# Swapping residues in a nanobody against an anti-sigma factor antagonist

An isoleucine on a helix of the target, an anti-sigma factor antagonist from Streptomycetaceae, offered a binder both a hydrophobic side chain to cover and a backbone to hydrogen-bond with. Every structure and binding outcome described here was computed, not measured.

Target sequence: MSPLSLTHRDTAAGPVLLVAGELDFVHAAELRRQVEGLVLHAGQCLVLDLSGVEFCDSTGITALLAARQHALAAEAEVVLAAVPAHLERILTIVGLVQVFTLRATAEDT

Starting nanobody: QLQLVESGGGLVQAGGSMRLSCAASRNVGDMLLGWHRQAPGKQRELVAKIFLDFPVYADSVKGRFTISRDNTKNTVYLQMNSLKVEDTAVYYCAAFDLGTGDTYWGQGTQVTVSS

Folding the sequences together gives this model.
Amino acid sequence: MSPLSLTHRDTAAGPVLLVAGELDFVHAAELRRQVEGLVLHAGQCLVLDLSGVEFCDSTGITALLAARQHALAAEAEVVLAAVPAHLERILTIVGLVQVFTLRATAEDT
Amino acid sequence: QLQLVESGGGLVQAGGSMRLSCAASRNVGDMLLGWHRQAPGKQRELVAKIFLDFPVYADSVKGRFTISRDNTKNTVYLQMNSLKVEDTAVYYCAAFDLGTGDTYWGQGTQVTVSS
């Protein structure tokens, strides 16, 4: 499995963060740090593109929830985009699929 | 390697309240915790589960039961209000480890609701 890789880009609607590799105990702190460093304005949307996530444990899910709280504190939205089937199943099992806004792709179209 | 011990069960009249506790032998903060029940002659069914601070309830108990947790005590609770005779069952505490896929069960505590 690949170590965590984070790629950030800005759009007019808000930041997009591509999350790839292992989102786990070892790497989740880096996601939290990068999200906490993002400047979000009210009405913007933080997009987490999860298409490259290979593995996610409870620490990874906690980091996703922390990202949500960061966006809510700024009166912004958060979207989980392109969630892999294995991660969506985990979110369903723990009862979090309704907590997040899920979108099929990270793209505007 | 993980032990779960339920307490708080007993006899209560219909319309009454009861609180169940489940003590875990070690930290369970990263697990999906829950309460299940099994009435005589029936299959075990989910009552409530909680991951972090996000609870989910079975329809039959929604609005009457509340699951909560205290991570400093490694304990999960089930507050049961407006109890009905149909709630009579053995109540089991469960912990599900998302990483290993293992499920741990307590031995159960009897709840009996009399009319």

Numbering runs sequentially along each chain, without an antibody scheme. That isoleucine, target Ile93, lay against binder Leu32 (CDR1) and Phe96 (CDR3), while binder Lys49 (CDR2) bonded to its backbone. Binder Phe51, Phe54 and Leu98 covered the neighbouring, largely hydrophobic surface. Each design was compared with its parent, the best design up to that point.

## F54N and L98Q

Swapping in F54N and L98Q gave a large predicted loss. Binder Phe54 had rested on target Leu65, Leu96 and Val99, and binder Leu98 on target Val94. The variant could not be placed reliably, plausibly because polar amides suit such greasy partners poorly.

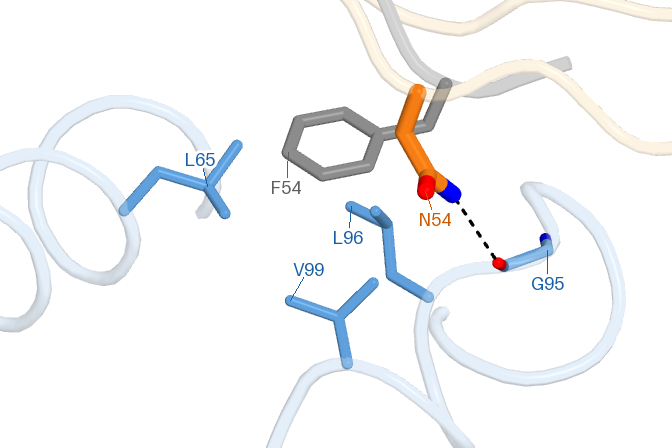
F54N beside target Leu65, Gly95, Leu96 and Val99, with the old side chain gray, the new one orange and target residues blue. Throughout, dashed lines are the polar contacts of just the one model drawn; the description keeps to bonds found in a majority of the models.

## K49F and V56T

With K49F and V56T in CDR2, predicted binding was much weaker. No dependable complex emerged. A phenylalanine side chain cannot replace the lysine's hydrogen bond to the target Ile93 backbone, a likely cost, whereas binder Val56 had only grazed target Gly95.

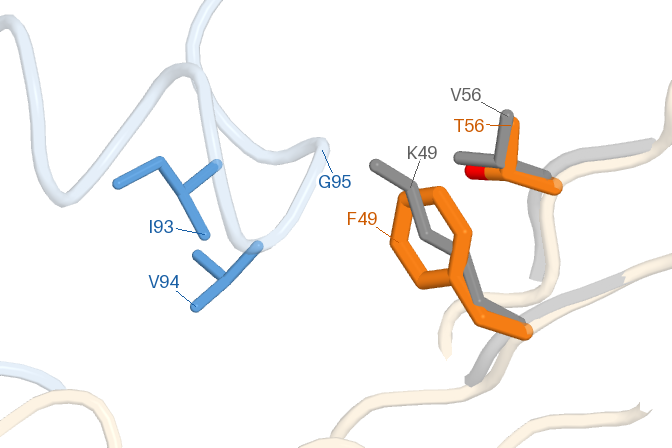
K49F and V56T overlaid on the parent's pose, near target Ile93, Val94 and Gly95.

## D30E and L52V

The pair D30E and L52V was predicted to be neutral, so the parent stayed. Binder Asp30 had brushed target Ser58, while the longer glutamate hydrogen-bonded to target Ser58 and Thr59. Binder position 52 remained marginal to target Thr62 and Leu65, and binder Val56 settled against target Gly95. The new bonds may only have repaid the cost of displacing water.

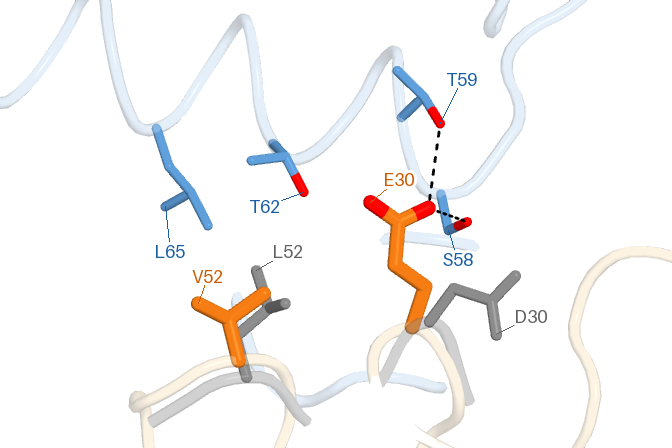
D30E and L52V with target Ser58, Thr59, Thr62 and Leu65.

## L32I and F54Y

The design carrying L32I and F54Y ranked far worse. Binder Leu32 had covered target Ile93 and Val94, but the variant had no convincing placement. Either the altered branching or a hydroxyl facing target Leu65, Leu96 and Val99 could have spoiled the fit.

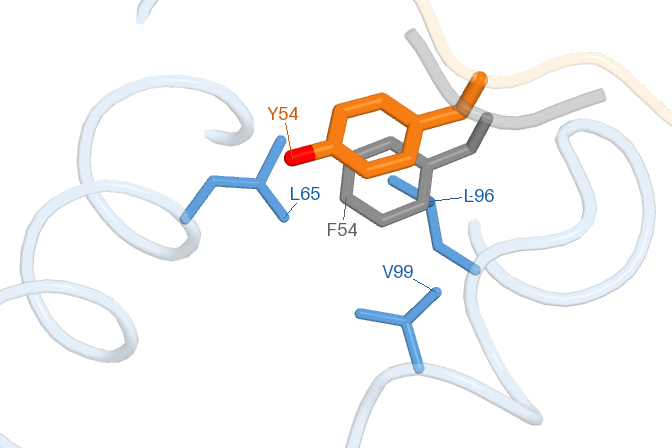
F54Y with target Leu65, Leu96 and Val99.

## L52G and F54M

Together, L52G and F54M were predicted to be strongly deleterious. The binding mode became uncertain. Methionine lacks the flat ring that had covered the patch around target Leu96, and glycine may have loosened CDR2 near target Thr62 and Leu65.

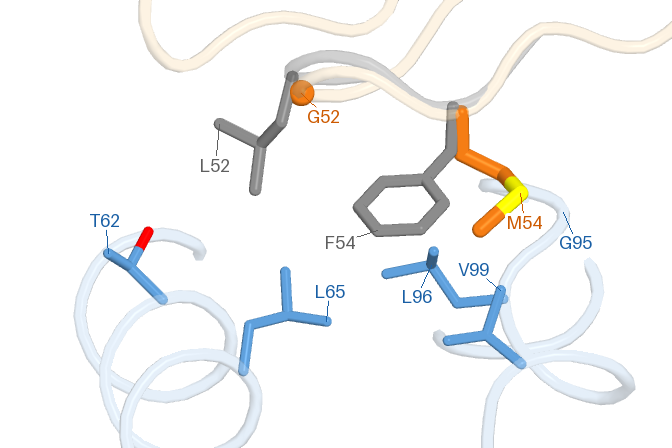
F54M and L52G overlaid on the parent's pose, near target Thr62, Leu65, Leu96 and Val99.

## F51M and L98G

Combining F51M with L98G made predicted binding far weaker. Binder Phe51, in CDR2, had spanned target Ser58, Ile61, Val94 and Leu96. Both swaps removed bulk beside target Val94, which may explain why no reliable complex was found.

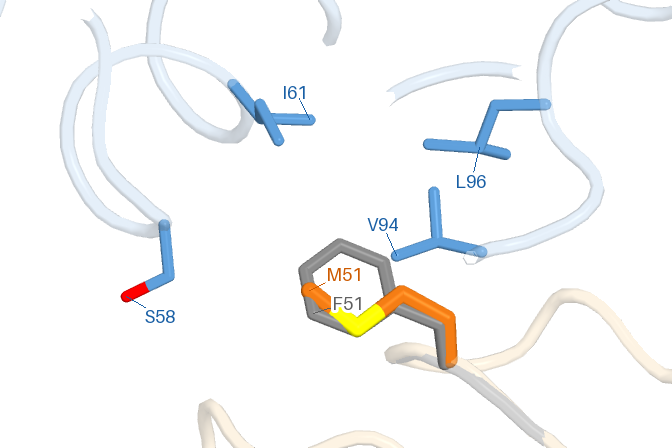
F51M overlaid on the parent's pose, among target Ser58, Ile61, Val94 and Leu96.

## L98I and T103W

With L98I and T103W in CDR3, the nanobody was predicted to bind more tightly and became the parent. Where binder Leu98 had met target Val94, isoleucine lay against target Asp57, Ser58 and Ile90. Binder Thr103 had made no lasting contact, while tryptophan just reached target Ile93. Broader coverage probably helped, though the swaps' shares could not be separated.

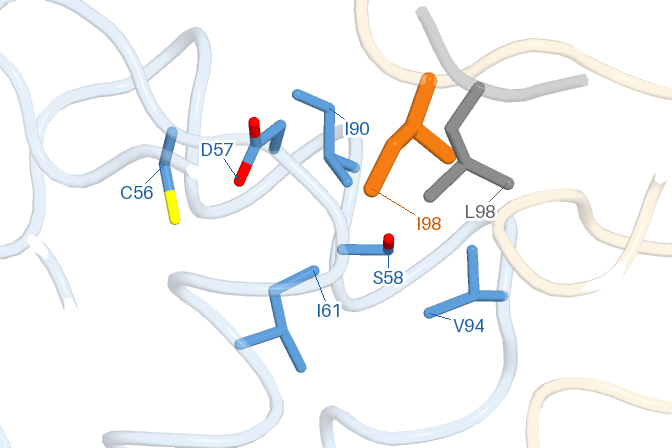
L98I with target Asp57, Ser58, Ile61, Ile90 and Val94.

## M31Y and I98L

M31Y with the reversion I98L ranked worse. Neither methionine nor tyrosine at binder position 31 held a contact. Binder Leu98 met target Ile90 and Val94 but gave up target Asp57 and Ser58, suggesting that isoleucine's branching fitted this spot better.

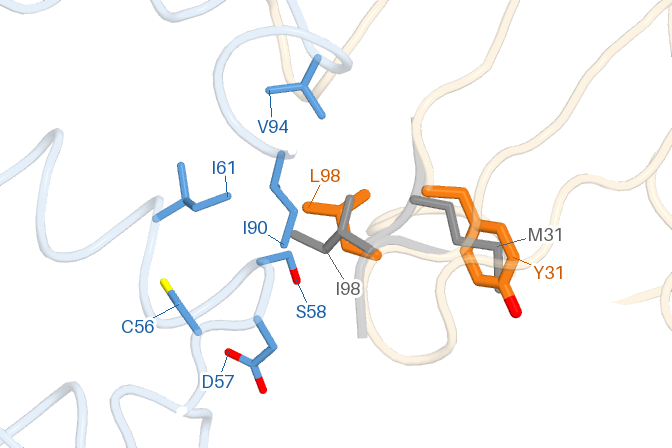
I98L and M31Y, with target Asp57, Ser58, Ile90 and Val94.

## F51L and F96L

A large predicted loss followed F51L and F96L. These binder rings had covered the region around target Ile61 and Val94, and target Ile93, respectively. With leucines, the nanobody had no trustworthy placement, so hydrophobicity alone seemed insufficient.

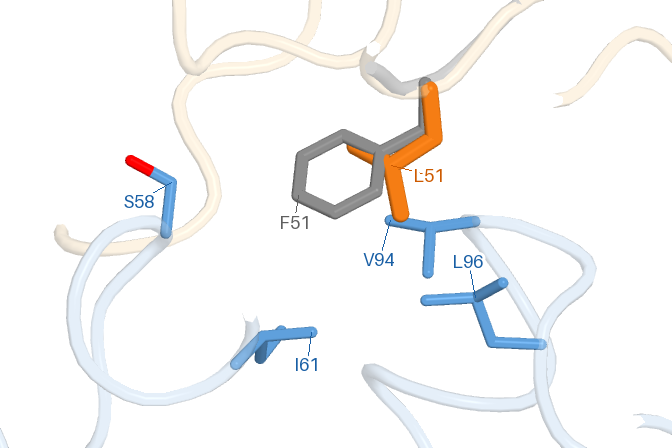
F51L overlaid on the parent's pose, among target Ser58, Ile61, Val94 and Leu96.

## I98L and W103V

The design with I98L and W103V was predicted to bind much more weakly. Binder Leu98 again traded target Asp57 and Ser58 for Val94, and binder Val103 fell short of target Ile93. The loss exceeded that with M31Y and I98L, hinting that tryptophan mattered more than its light contact implied.

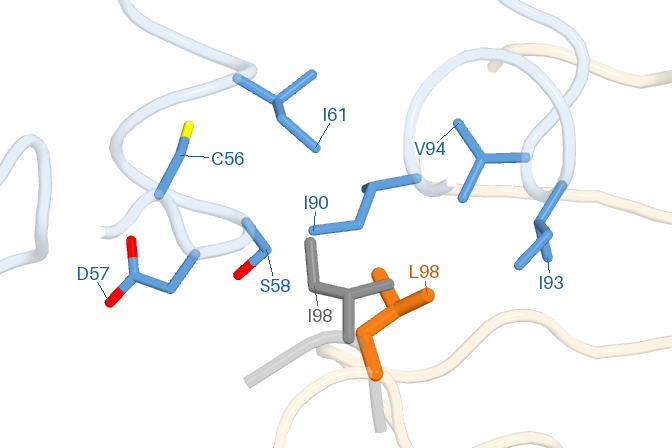
I98L with target Asp57, Ser58, Ile90, Ile93 and Val94.

## L52S and G99Y

L52S plus G99Y ranked far worse. Binder Gly99, in CDR3, had skimmed target Phe55, and tyrosine pressed against both it and target Asp57. Binder Val56 also closed on target Gly95, while binder Ser52 lost the leucine's faint touch on target Thr62 and Leu65. These contacts did not explain so large a loss.

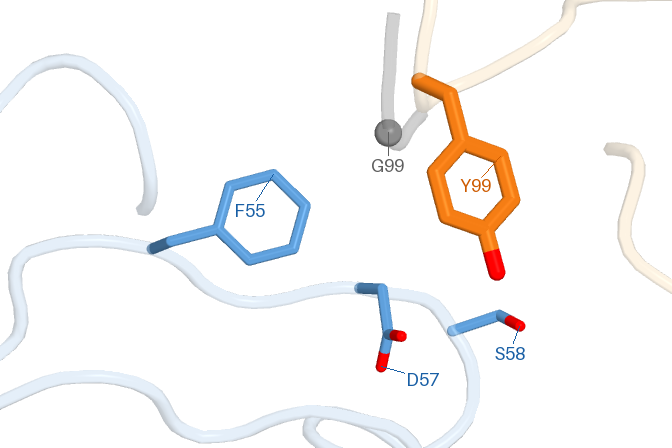
G99Y with target Phe55, Asp57 and Ser58.

## F96L and I98L

Pairing F96L with I98L was predicted to be deleterious. Binder Leu96 only grazed target Ile93, which the ring had covered, and binder Leu98 left target Asp57, Ser58 and Ile90 for Val94. The complex nevertheless held, pointing to F51L as the likelier disruptor in the earlier design with F96L.

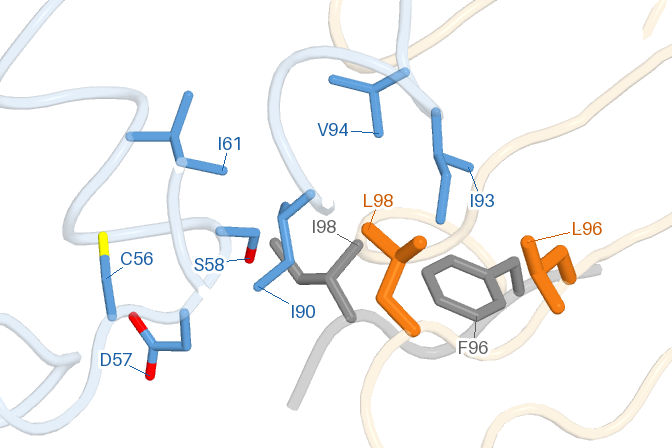
I98L and F96L with target Asp57, Ser58, Ile90, Ile93 and Val94.

## L32E and F51V

Under L32E and F51V, predicted binding was far weaker. No clear binding mode remained. Glutamate brought a charge to where leucine had met target Ile93 and Val94, and valine was probably too small to bridge target Ile61 and Leu96.

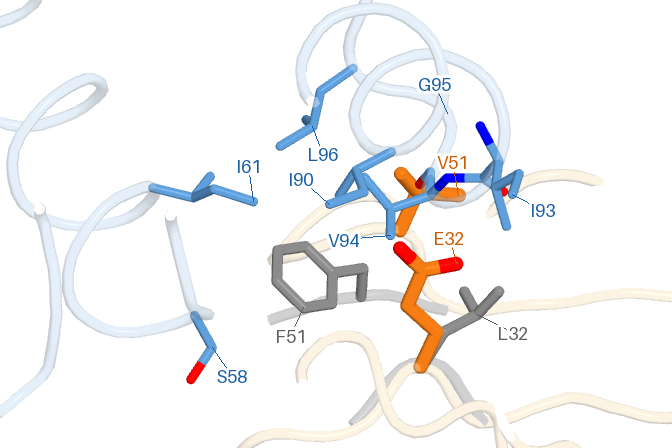
F51V and L32E overlaid on the parent's pose, near target Ile61, Ile93, Val94 and Leu96.

## F51Y and I98Q

F51Y and I98Q brought a predicted loss. Binder Tyr51 kept target Ile61, Val94 and Leu96 but not Ser58, and binder Gln98 kept only target Ile90. Unlike the designs with methionine, leucine or valine at position 51, this one retained a defined pose, suggesting that an aromatic ring helped seat the nanobody.

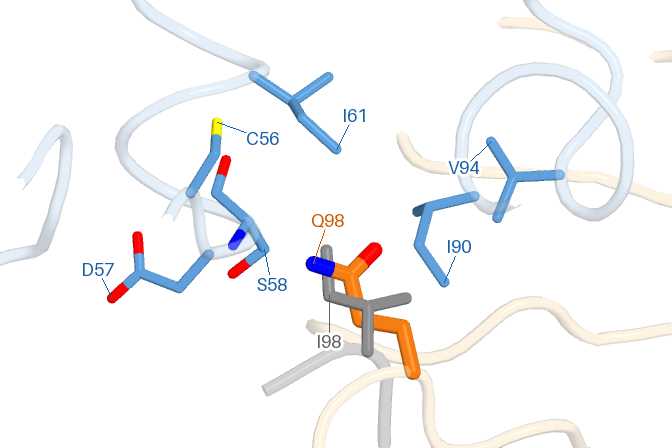
I98Q with target Asp57, Ser58, Ile61, Ile90 and Val94.

## P55I and V56T

The CDR2 swaps P55I and V56T were predicted to be beneficial, and both entered the parent. Binder position 55 still made no lasting contact, and threonine brushed target Gly95 as valine had. Elsewhere, binder Ile98 gained target Val94 and binder Trp103 settled onto target Ile93, so the effect may have been indirect. Tolerance of V56T here also implicated K49F in their earlier joint loss.

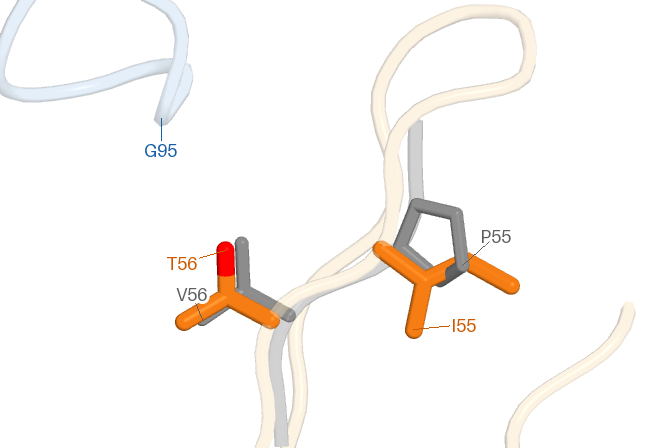
V56T and P55I with target Gly95.

## G29A and D97E

G29A in CDR1 and D97E in CDR3 gave a predicted gain and were kept. Neither position engaged the target before or after, and binder Phe51 lost its contact with target Ser58. The contacts left this gain unexplained.

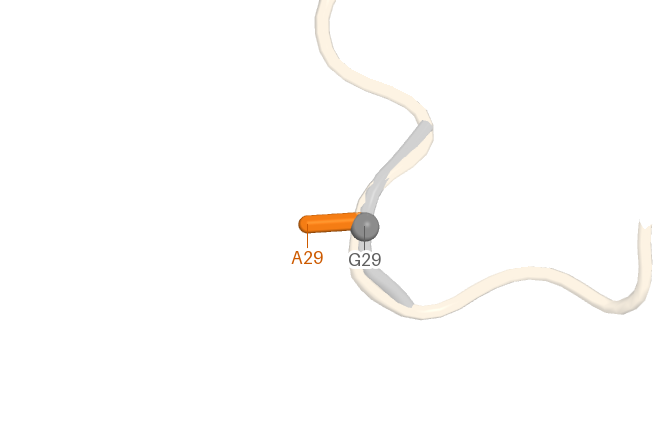
G29A, with no target residue near enough to draw.

## The resulting nanobody

That last design was the best overall and ranked far better than the start. It carried G29A, P55I, V56T, D97E, L98I and T103W, and its interface was modelled with confidence.

Final sequence: QLQLVESGGGLVQAGGSMRLSCAASRNVADMLLGWHRQAPGKQRELVAKIFLDFITYADSVKGRFTISRDNTKNTVYLQMNSLKVEDTAVYYCAAFEIGTGDWYWGQGTQVTVSS

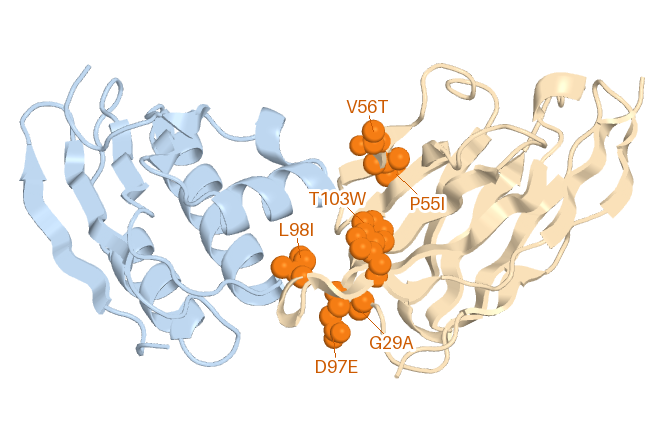
The whole final complex, with the target pale blue, the binder pale orange and side chains that differ from the start as orange spheres.

## What this target wants from a binder

The predictions favored closely fitted hydrophobic side chains around a polar anchor. In CDR2, that meant binder Phe51 on target Ile61, Val94 and Leu96, binder Phe54 on target Leu65, Leu96 and Val99, and binder Lys49 donating a hydrogen bond to the target Ile93 backbone. Binder Leu32 and the aromatic Phe96 and Trp103 surrounded that same isoleucine. At binder position 98 they favored isoleucine, which reached target Asp57, Ser58, Ile61, Ile90 and Val94.

They disfavored designs that shrank the aromatic residues, put polar or charged groups on the hydrophobic patch, or replaced the lysine with phenylalanine. Even conservative swaps in this core accompanied predicted losses, although paired swaps make each single-position preference an inference. Extra contacts at the rim did not ensure a better rank, and the predictions favored keeping this core intact while varying nearby loop positions that had little contact with the target.